Biochemist: The target is a DUF1292 domain-containing protein from Paenibacillus: MTEQNSSQELKEVHIQQAQMTRDENGAYLGQVVFGVDGQSSIYEITFHSKKGKEWDYSLHFAGEPRLEEEMLQMDSWIEENDDLFDYLLDAAWSKLPE

The starting binder is a nanobody, numbered sequentially along its chain: QVQLVESGGGSVQAGGSLRLSCVASGDVSSIYRIGWFRQAPGKEREGVAALILKIGIVYYADSVKGRFTVSLDNAKNTVYLQMNSLKPEDTALYYCAADVDRSDGSPFNLDQDYWGQGTQVTVSA

Modelled complex:
Amino acid sequence: MTEQNSSQELKEVHIQQAQMTRDENGAYLGQVVFGVDGQSSIYEITFHSKKGKEWDYSLHFAGEPRLEEEMLQMDSWIEENDDLFDYLLDAAWSKLPE
Amino acid sequence: QVQLVESGGGSVQAGGSLRLSCVASGDVSSIYRIGWFRQAPGKEREGVAALILKIGIVYYADSVKGRFTVSLDNAKNTVYLQMNSLKPEDTALYYCAADVDRSDGSPFNLDQDYWGQGTQVTVSA
Repeated sequence: MTEQNSSQELKEVHIQQAQMTRDENGAYLGQVVFGVDGQSSIYEITFHSKKGKEWDYSLHFAGEPRLEEEMLQMDSWIEENDDLFDYLLDAAWSKLPE
Repeated sequence: QVQLVESGGGSVQAGGSLRLSCVASGDVSSIYRIGWFRQAPGKEREGVAALILKIGIVYYADSVKGRFTVSLDNAKNTVYLQMNSLKPEDTALYYCAADVDRSDGSPFNLDQDYWGQGTQVTVSA
């Protein structure tokens, strides 16, 4: 869609919780609980990487499921926008303990 | 082929407000992300806020959350940065930047396709 609206409400991403830990094998396990303006759903994204270079993720509702369409939209946004993926991953990464 | 022009900088007292404008021209339909960056003397340039135009998602740096607000006027191809509760540490040259097509990496990544010339913001104690 290339149409522009003369004004639109922008949607801020809100991080509610973030953490990153290392498991027994030294792999990275990240978790972020977040929401976005305009959706009622709150999400949990989990991240996994053996060496901290290539990452797998999974996306879940962080509570009672709300709208399947919102989950599909959020998954599509994360898949299509490296910005959003990296913003969430960075939030988790910043919580890695020393 | 995108041109970005910032305006609205100036000098204010701490606690004051300023509104910056970034007017985009040229191939504006190609823009994927518009961002605000700043660089204080002797420091590295840093991201302040970013907007992914297609989906309307906006991000803020932690240092400005709750104080700065991005808005968009599509009819004027203009992105605004409303800066409230300004602090002396907000003193910097503020840049508008744009990435076209799909973006790699963080919304505050410094590898932007286009940069404006910057507008100076000075906040005195």

Where do they meet?

Structural biologist: The nanobody's CDR2 pairs backbone to backbone with target Lys11, in a strand near the N-terminus. All three CDRs also touch a helical region from target Trp77 to Asp90, which mixes hydrophobic and acidic side chains. All structures and binding outcomes here are computational estimates, and none has been measured.

Biochemist: What does tyrosine in place of the binder's Val58 do?

Structural biologist: Val58 lies against target Leu10 and Glu12 and makes a backbone hydrogen bond with Lys11. The design is a much poorer predicted binder, with no reliable pose. The ring may be too bulky for the paired strands.

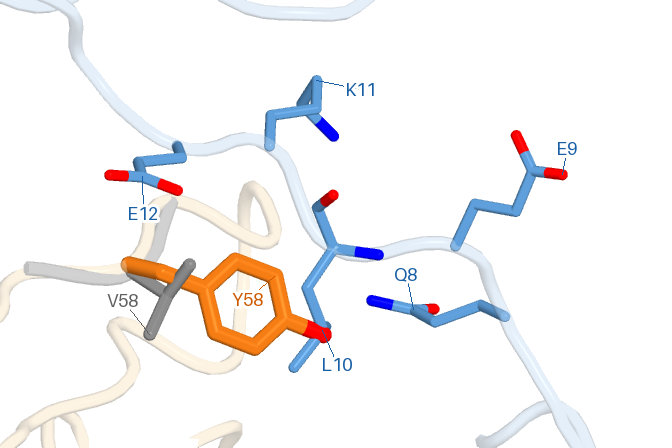
Tyrosine in place of Val58, overlaid on the earlier pose near target Leu10, Lys11 and Glu12, with the old side chain gray, the new orange and the target blue. Only one of the repeated predictions is pictured each time, with dashes for its possible hydrogen bonds; some don't hold up in repeat predictions, and the text doesn't count them.

Biochemist: And lysine in place of its neighbor Ile57?

Structural biologist: Ile57 rests on target Lys11 and Trp77. The predicted effect is strongly negative, and the docking becomes uncertain. Lysine probably brings charge into a hydrophobic contact, beside another lysine.

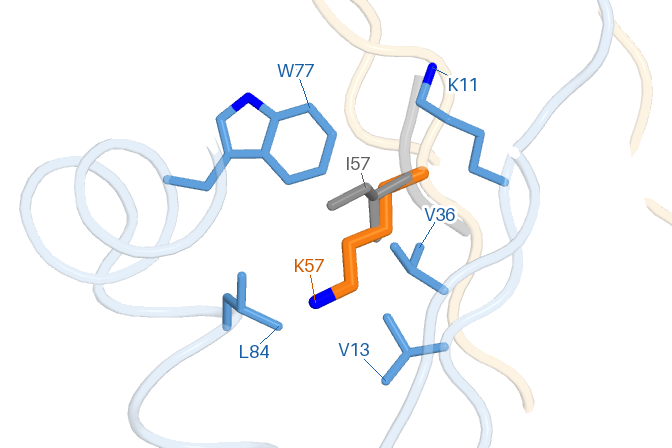
Lysine in place of Ile57, overlaid on the earlier pose near target Lys11 and Trp77.

Biochemist: What about arginine in place of Val58, which touches target Glu12?

Structural biologist: That is a far poorer predicted binder, without a dependable pose. Despite the nearby acid, the position seems to prefer compact valine, whose branched shape suits a strand.

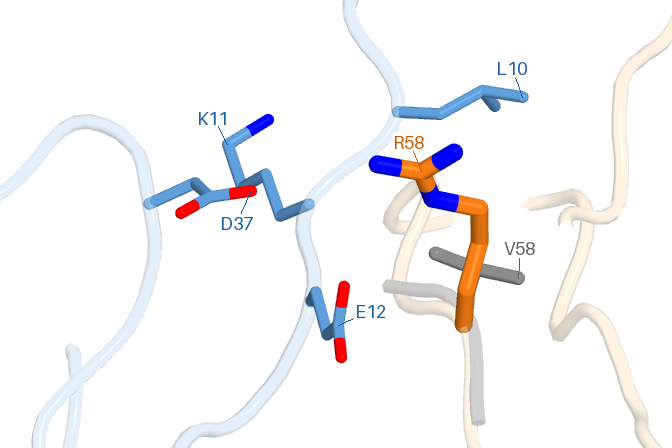
Arginine in place of Val58, near target Leu10, Lys11 and Glu12.

Biochemist: Suppose we have valine in place of Ile57, against target Lys11 and Trp77.

Structural biologist: The predicted effect is about neutral, so Ile57 stays. Valine loses Lys11 but holds Trp77, suggesting that a smaller branched hydrophobe suffices.

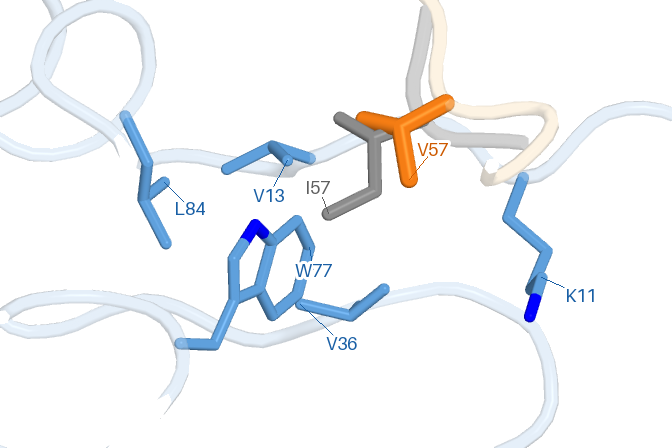
Valine in place of Ile57, near target Lys11, Val13 and Trp77.

Biochemist: How does glutamate in place of Tyr59 fare?

Structural biologist: This CDR2 tyrosine contacts target Val13, Leu84 and Tyr87. The design is a poorer predicted binder, with no clear placement. Glutamate likely sacrifices hydrophobic packing while adding negative charge near target Asp83.

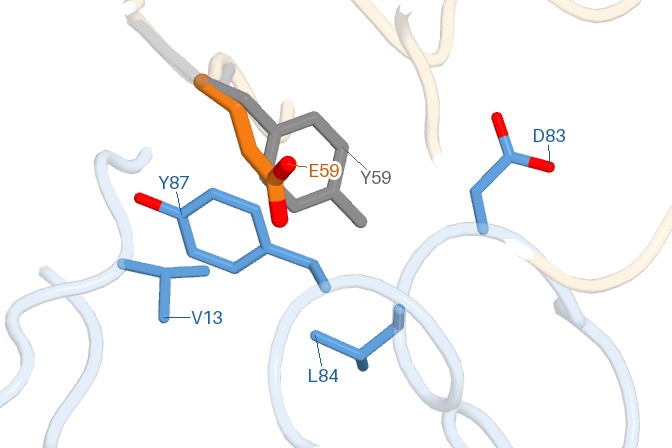
Glutamate in place of Tyr59, overlaid on the earlier pose near target Val13, Asp83, Leu84 and Tyr87.

Biochemist: And serine in place of Val58 with lysine in place of Tyr59?

Structural biologist: The originals cover the target's strand and its Leu84 and Tyr87. The predicted effect is strongly negative, and no convincing complex emerges. Both substitutions plausibly weaken packing, but their shares cannot be separated.

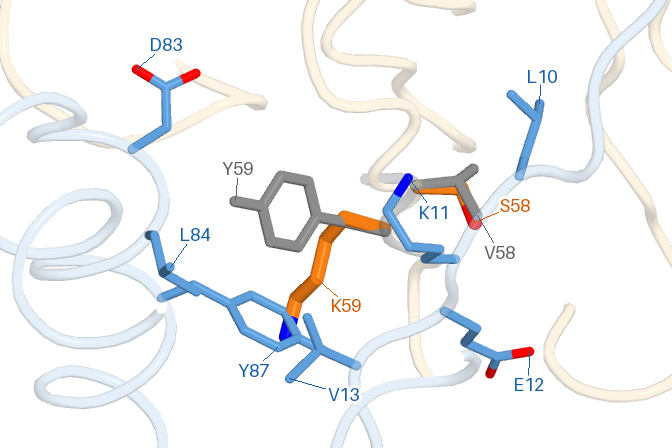
Serine in place of Val58 and lysine in place of Tyr59, overlaid on the earlier pose near target Glu12, Leu84 and Tyr87.

Biochemist: What happens with serine in place of Ile52?

Structural biologist: Ile52, in CDR2, presses against target Asp83. This is a much better predicted binder and becomes the working design. Serine only grazes Asn81 and Asp83, while binder Tyr32 gains a hydrogen bond to Asp83 and Ile55 reaches Asn81. Removing hydrophobic bulk beside a carboxylate may let the loops settle closer.

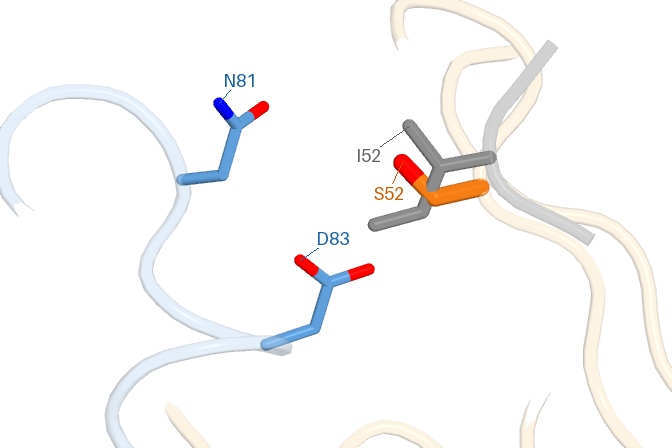
Serine in place of Ile52, near target Asn81 and Asp83.

Biochemist: On that background, what of leucine in place of Ile57 with valine in place of Tyr59?

Structural biologist: Ile57 now touches target Lys11, Val13 and Trp77; Tyr59 contacts Asp83, Leu84 and Tyr87 and hydrogen-bonds to Leu84's backbone. The pair gives a far poorer predicted binder. Leucine trades Trp77 for Leu84, and valine touches only Val13 and Tyr87. Either the lost tryptophan contact or the lost tyrosine interactions could be responsible.

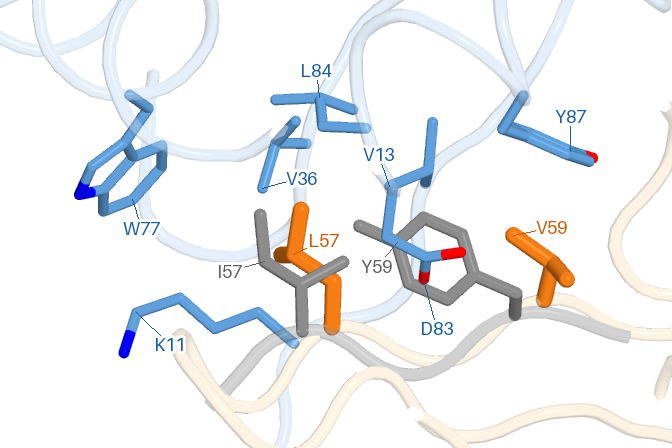
Leucine in place of Ile57 and valine in place of Tyr59, near target Val13, Trp77, Leu84 and Tyr87.

Biochemist: And arginine in place of Lys54 with tyrosine in place of Ile55?

Structural biologist: In CDR2, Lys54 brushes target Glu80 and Asn81, while Ile55 meets Trp77 and Asn81 and makes a backbone hydrogen bond to Lys11. The predicted effect is strongly negative, leaving the pose unresolved. Crowding is possible, though neither substitution is isolated.

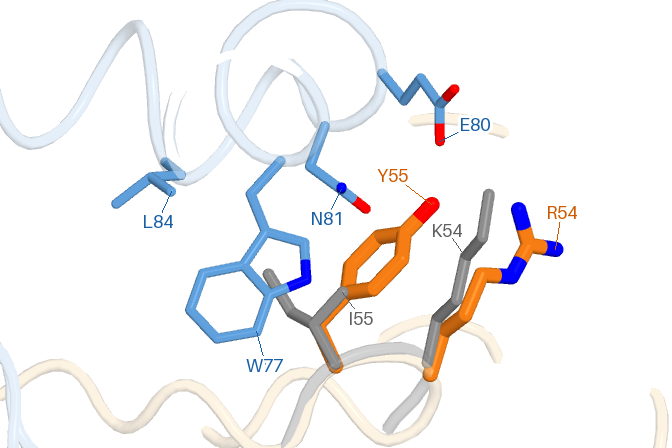
Arginine in place of Lys54 and tyrosine in place of Ile55, overlaid on the earlier pose near target Trp77, Glu80 and Asn81.

Biochemist: What about phenylalanine in place of Ser29 with arginine in place of Gly56?

Structural biologist: Ser29, in CDR1, has no stable contact, and Gly56 pairs with the backbone of target Lys11. Together they yield a better predicted binder, the new working design. Phe29 meets target Met1, Arg56 adds Leu10 while keeping the backbone bond, and binder Asn74 reaches Met1 and Thr2. A firmer hold on the N-terminal segment may explain it, with the credit undivided.

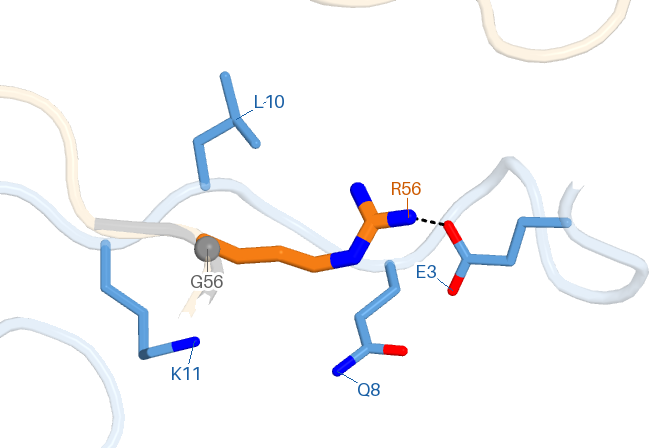
Arginine in place of Gly56, near target Glu3, Gln8, Leu10 and Lys11.

Biochemist: In CDR3, what does arginine in place of Asp104 do?

Structural biologist: Asp104 just skims target Asp82. The predicted effect is positive, and the substitution joins the working design. Arginine makes no lasting contact, though binder Ile34 and Asn74 form new interactions with target Met1. Relief of repulsion near the acidic helix is a reasonable guess.

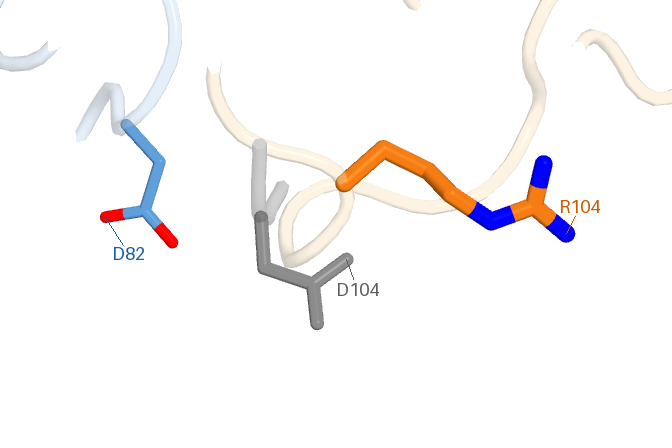
Arginine in place of Asp104, near target Asp82.

Biochemist: And threonine in place of Arg56 with histidine in place of Val58?

Structural biologist: Both originals pair with target Lys11's backbone. Arg56 also hydrogen-bonds to Gln4 and touches Leu10, and Val58 touches Glu12. The result is a much poorer predicted binder with no trustworthy pose. Histidine may repeat the trouble with larger residues at 58, but losing arginine could matter too.

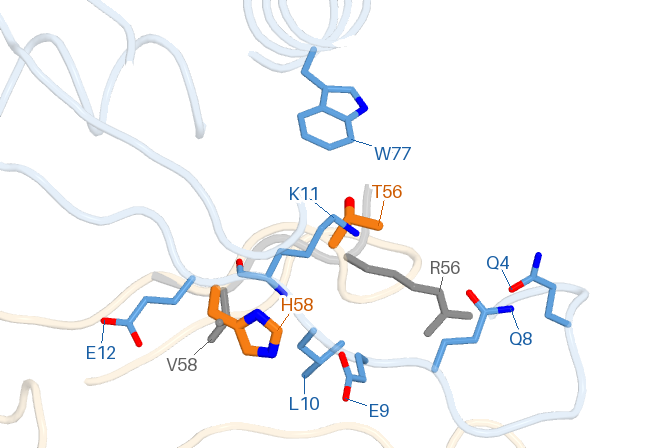
Threonine in place of Arg56 and histidine in place of Val58, overlaid on the earlier pose near target Gln4, Leu10, Lys11 and Glu12.

Biochemist: How about lysine in place of Ser106?

Structural biologist: This CDR3 serine hydrogen-bonds through its backbone to target Asp86. The predicted effect is strongly negative. Lysine keeps that bond and adds a salt bridge to Asp90, but binder Tyr59 loses a hydrogen bond to Asp83, and Ile34 and Asn74 lose their hold on Met1. The local gain may cost the wider fit.

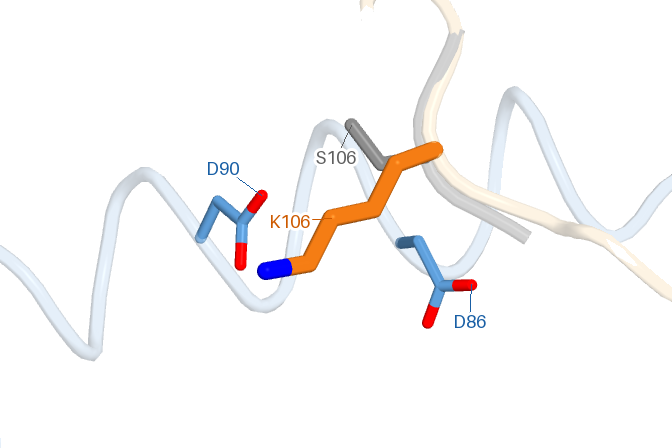
Lysine in place of Ser106, near target Asp86 and Asp90.

Biochemist: And asparagine in place of Ile55 with glutamine in place of Arg56?

Structural biologist: Between them, the originals contact target Gln4, Leu10, Lys11, Trp77 and Asn81. This design is a far poorer predicted binder and cannot be placed with confidence. Losing either the hydrophobic contact with Trp77 or arginine's reach might account for it.

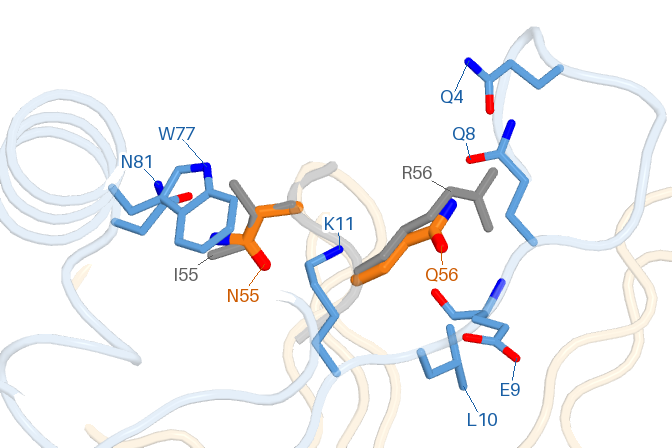
Asparagine in place of Ile55 and glutamine in place of Arg56, overlaid on the earlier pose near target Leu10, Lys11 and Trp77.

Biochemist: What follows from arginine in place of Leu53?

Structural biologist: Leu53, in CDR2, sits against target Met1 and Thr2. The predicted effect is negative. Arginine finds no steady partner, and binder Phe29, Ile34 and Asn74 each lose an N-terminal contact. Leucine probably helps form a hydrophobic seat for Met1.

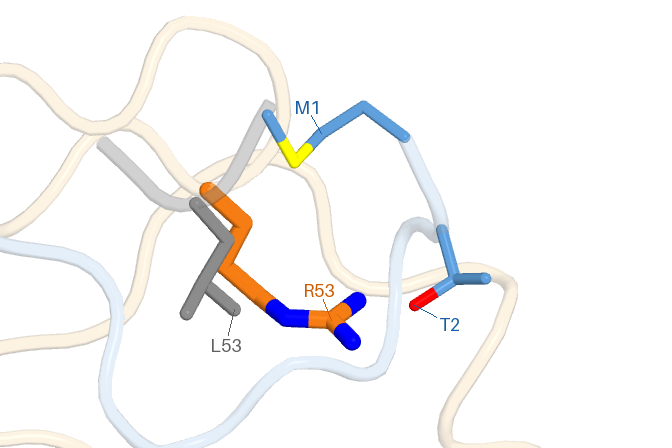
Arginine in place of Leu53, near target Met1 and Thr2.

Biochemist: What does tyrosine in place of Val58 do in the present working design?

Structural biologist: Valine still pairs with target Lys11 and touches Glu12. Again we get a much poorer predicted binder with no reliable pose, so the intervening substitutions apparently make no room for the ring.

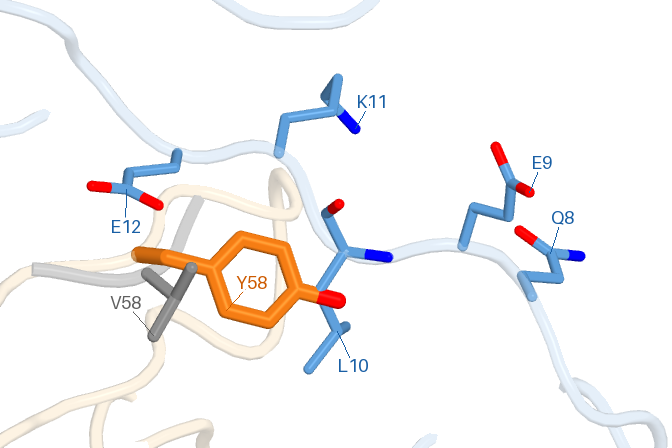
Tyrosine in place of Val58, overlaid on the working design's pose near target Leu10, Lys11 and Glu12.

Biochemist: And methionine in place of Tyr32 with proline in place of Tyr59?

Structural biologist: Tyr32, in CDR1, hydrogen-bonds to target Asn81 and Asp83. Tyr59 bonds to Asp83 and Leu84's backbone and leans on Tyr87. The predicted effect is strongly negative, with the docking uncertain. Both hydroxyls disappear and proline may distort the strand, so either substitution could contribute.

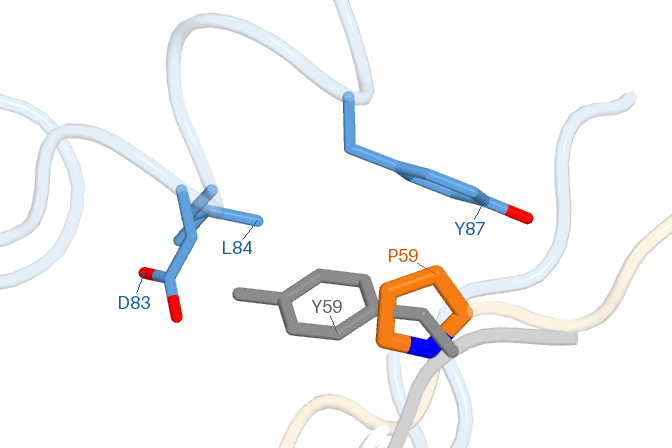
Proline in place of Tyr59, overlaid on the earlier pose near target Asp83, Leu84 and Tyr87.

Biochemist: What about tryptophan in place of Ser52?

Structural biologist: Ser52 by now hydrogen-bonds to target Asp83. Tryptophan makes a far poorer predicted binder, with no settled pose. Alongside the isoleucine result, this suggests a tight, polar spot.

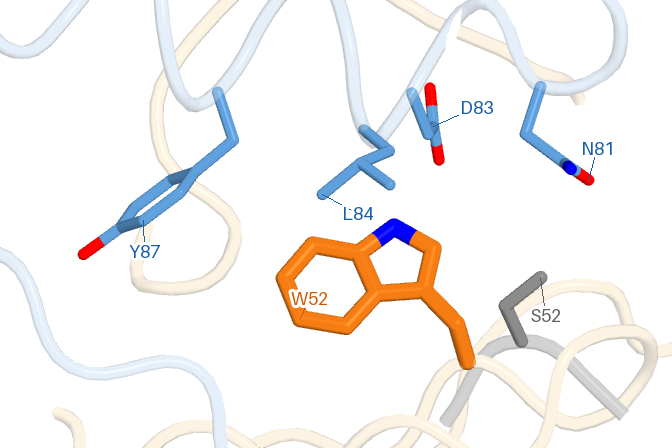
Tryptophan in place of Ser52, near target Asn81, Asp83, Leu84 and Tyr87.

Biochemist: Which design comes out best overall?

Structural biologist: The one carrying Phe29, Ser52, Arg56 and Arg104. It is a much better predicted binder than the start, with a confidently modelled interface: QVQLVESGGGSVQAGGSLRLSCVASGDVFSIYRIGWFRQAPGKEREGVAALSLKIRIVYYADSVKGRFTVSLDNAKNTVYLQMNSLKPEDTALYYCAADVDRSRGSPFNLDQDYWGQGTQVTVSA

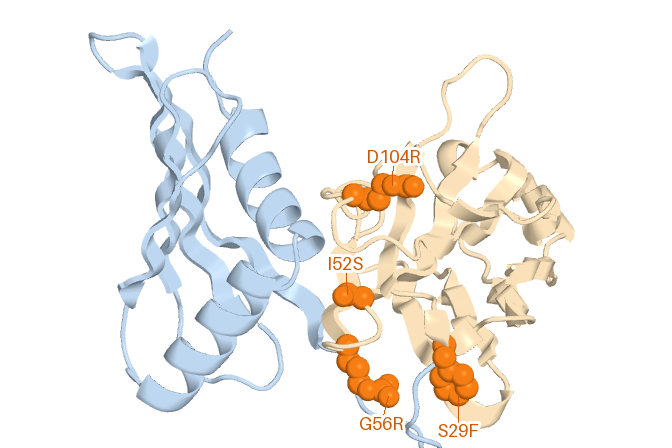
The final complex, with the target pale blue, the binder pale orange and the side chains that differ from the start as orange spheres.

Biochemist: So what does this target want from a binder?

Structural biologist: The predictions favor a CDR2 paired with target Lys11, with compact valine at binder position 58, branched hydrophobes at 55 and 57 against Trp77, and tyrosine at 59 over Leu84 and Tyr87. Around target Asp83 they favor a small polar residue at 52, alongside Tyr32's hydrogen bond and Arg33's salt bridge. Leu53 supports the hold on the target's N-terminus, and Phe29 and Arg56 help as a pair.

They disfavor bulk at 52 or 58, and the charged residues tried at 53, 57 and 59. Arginine is preferred over aspartate at 104, but positive charge is no general remedy for this acidic target: lysine at 106 gains a salt bridge and still gives a much poorer predicted binder.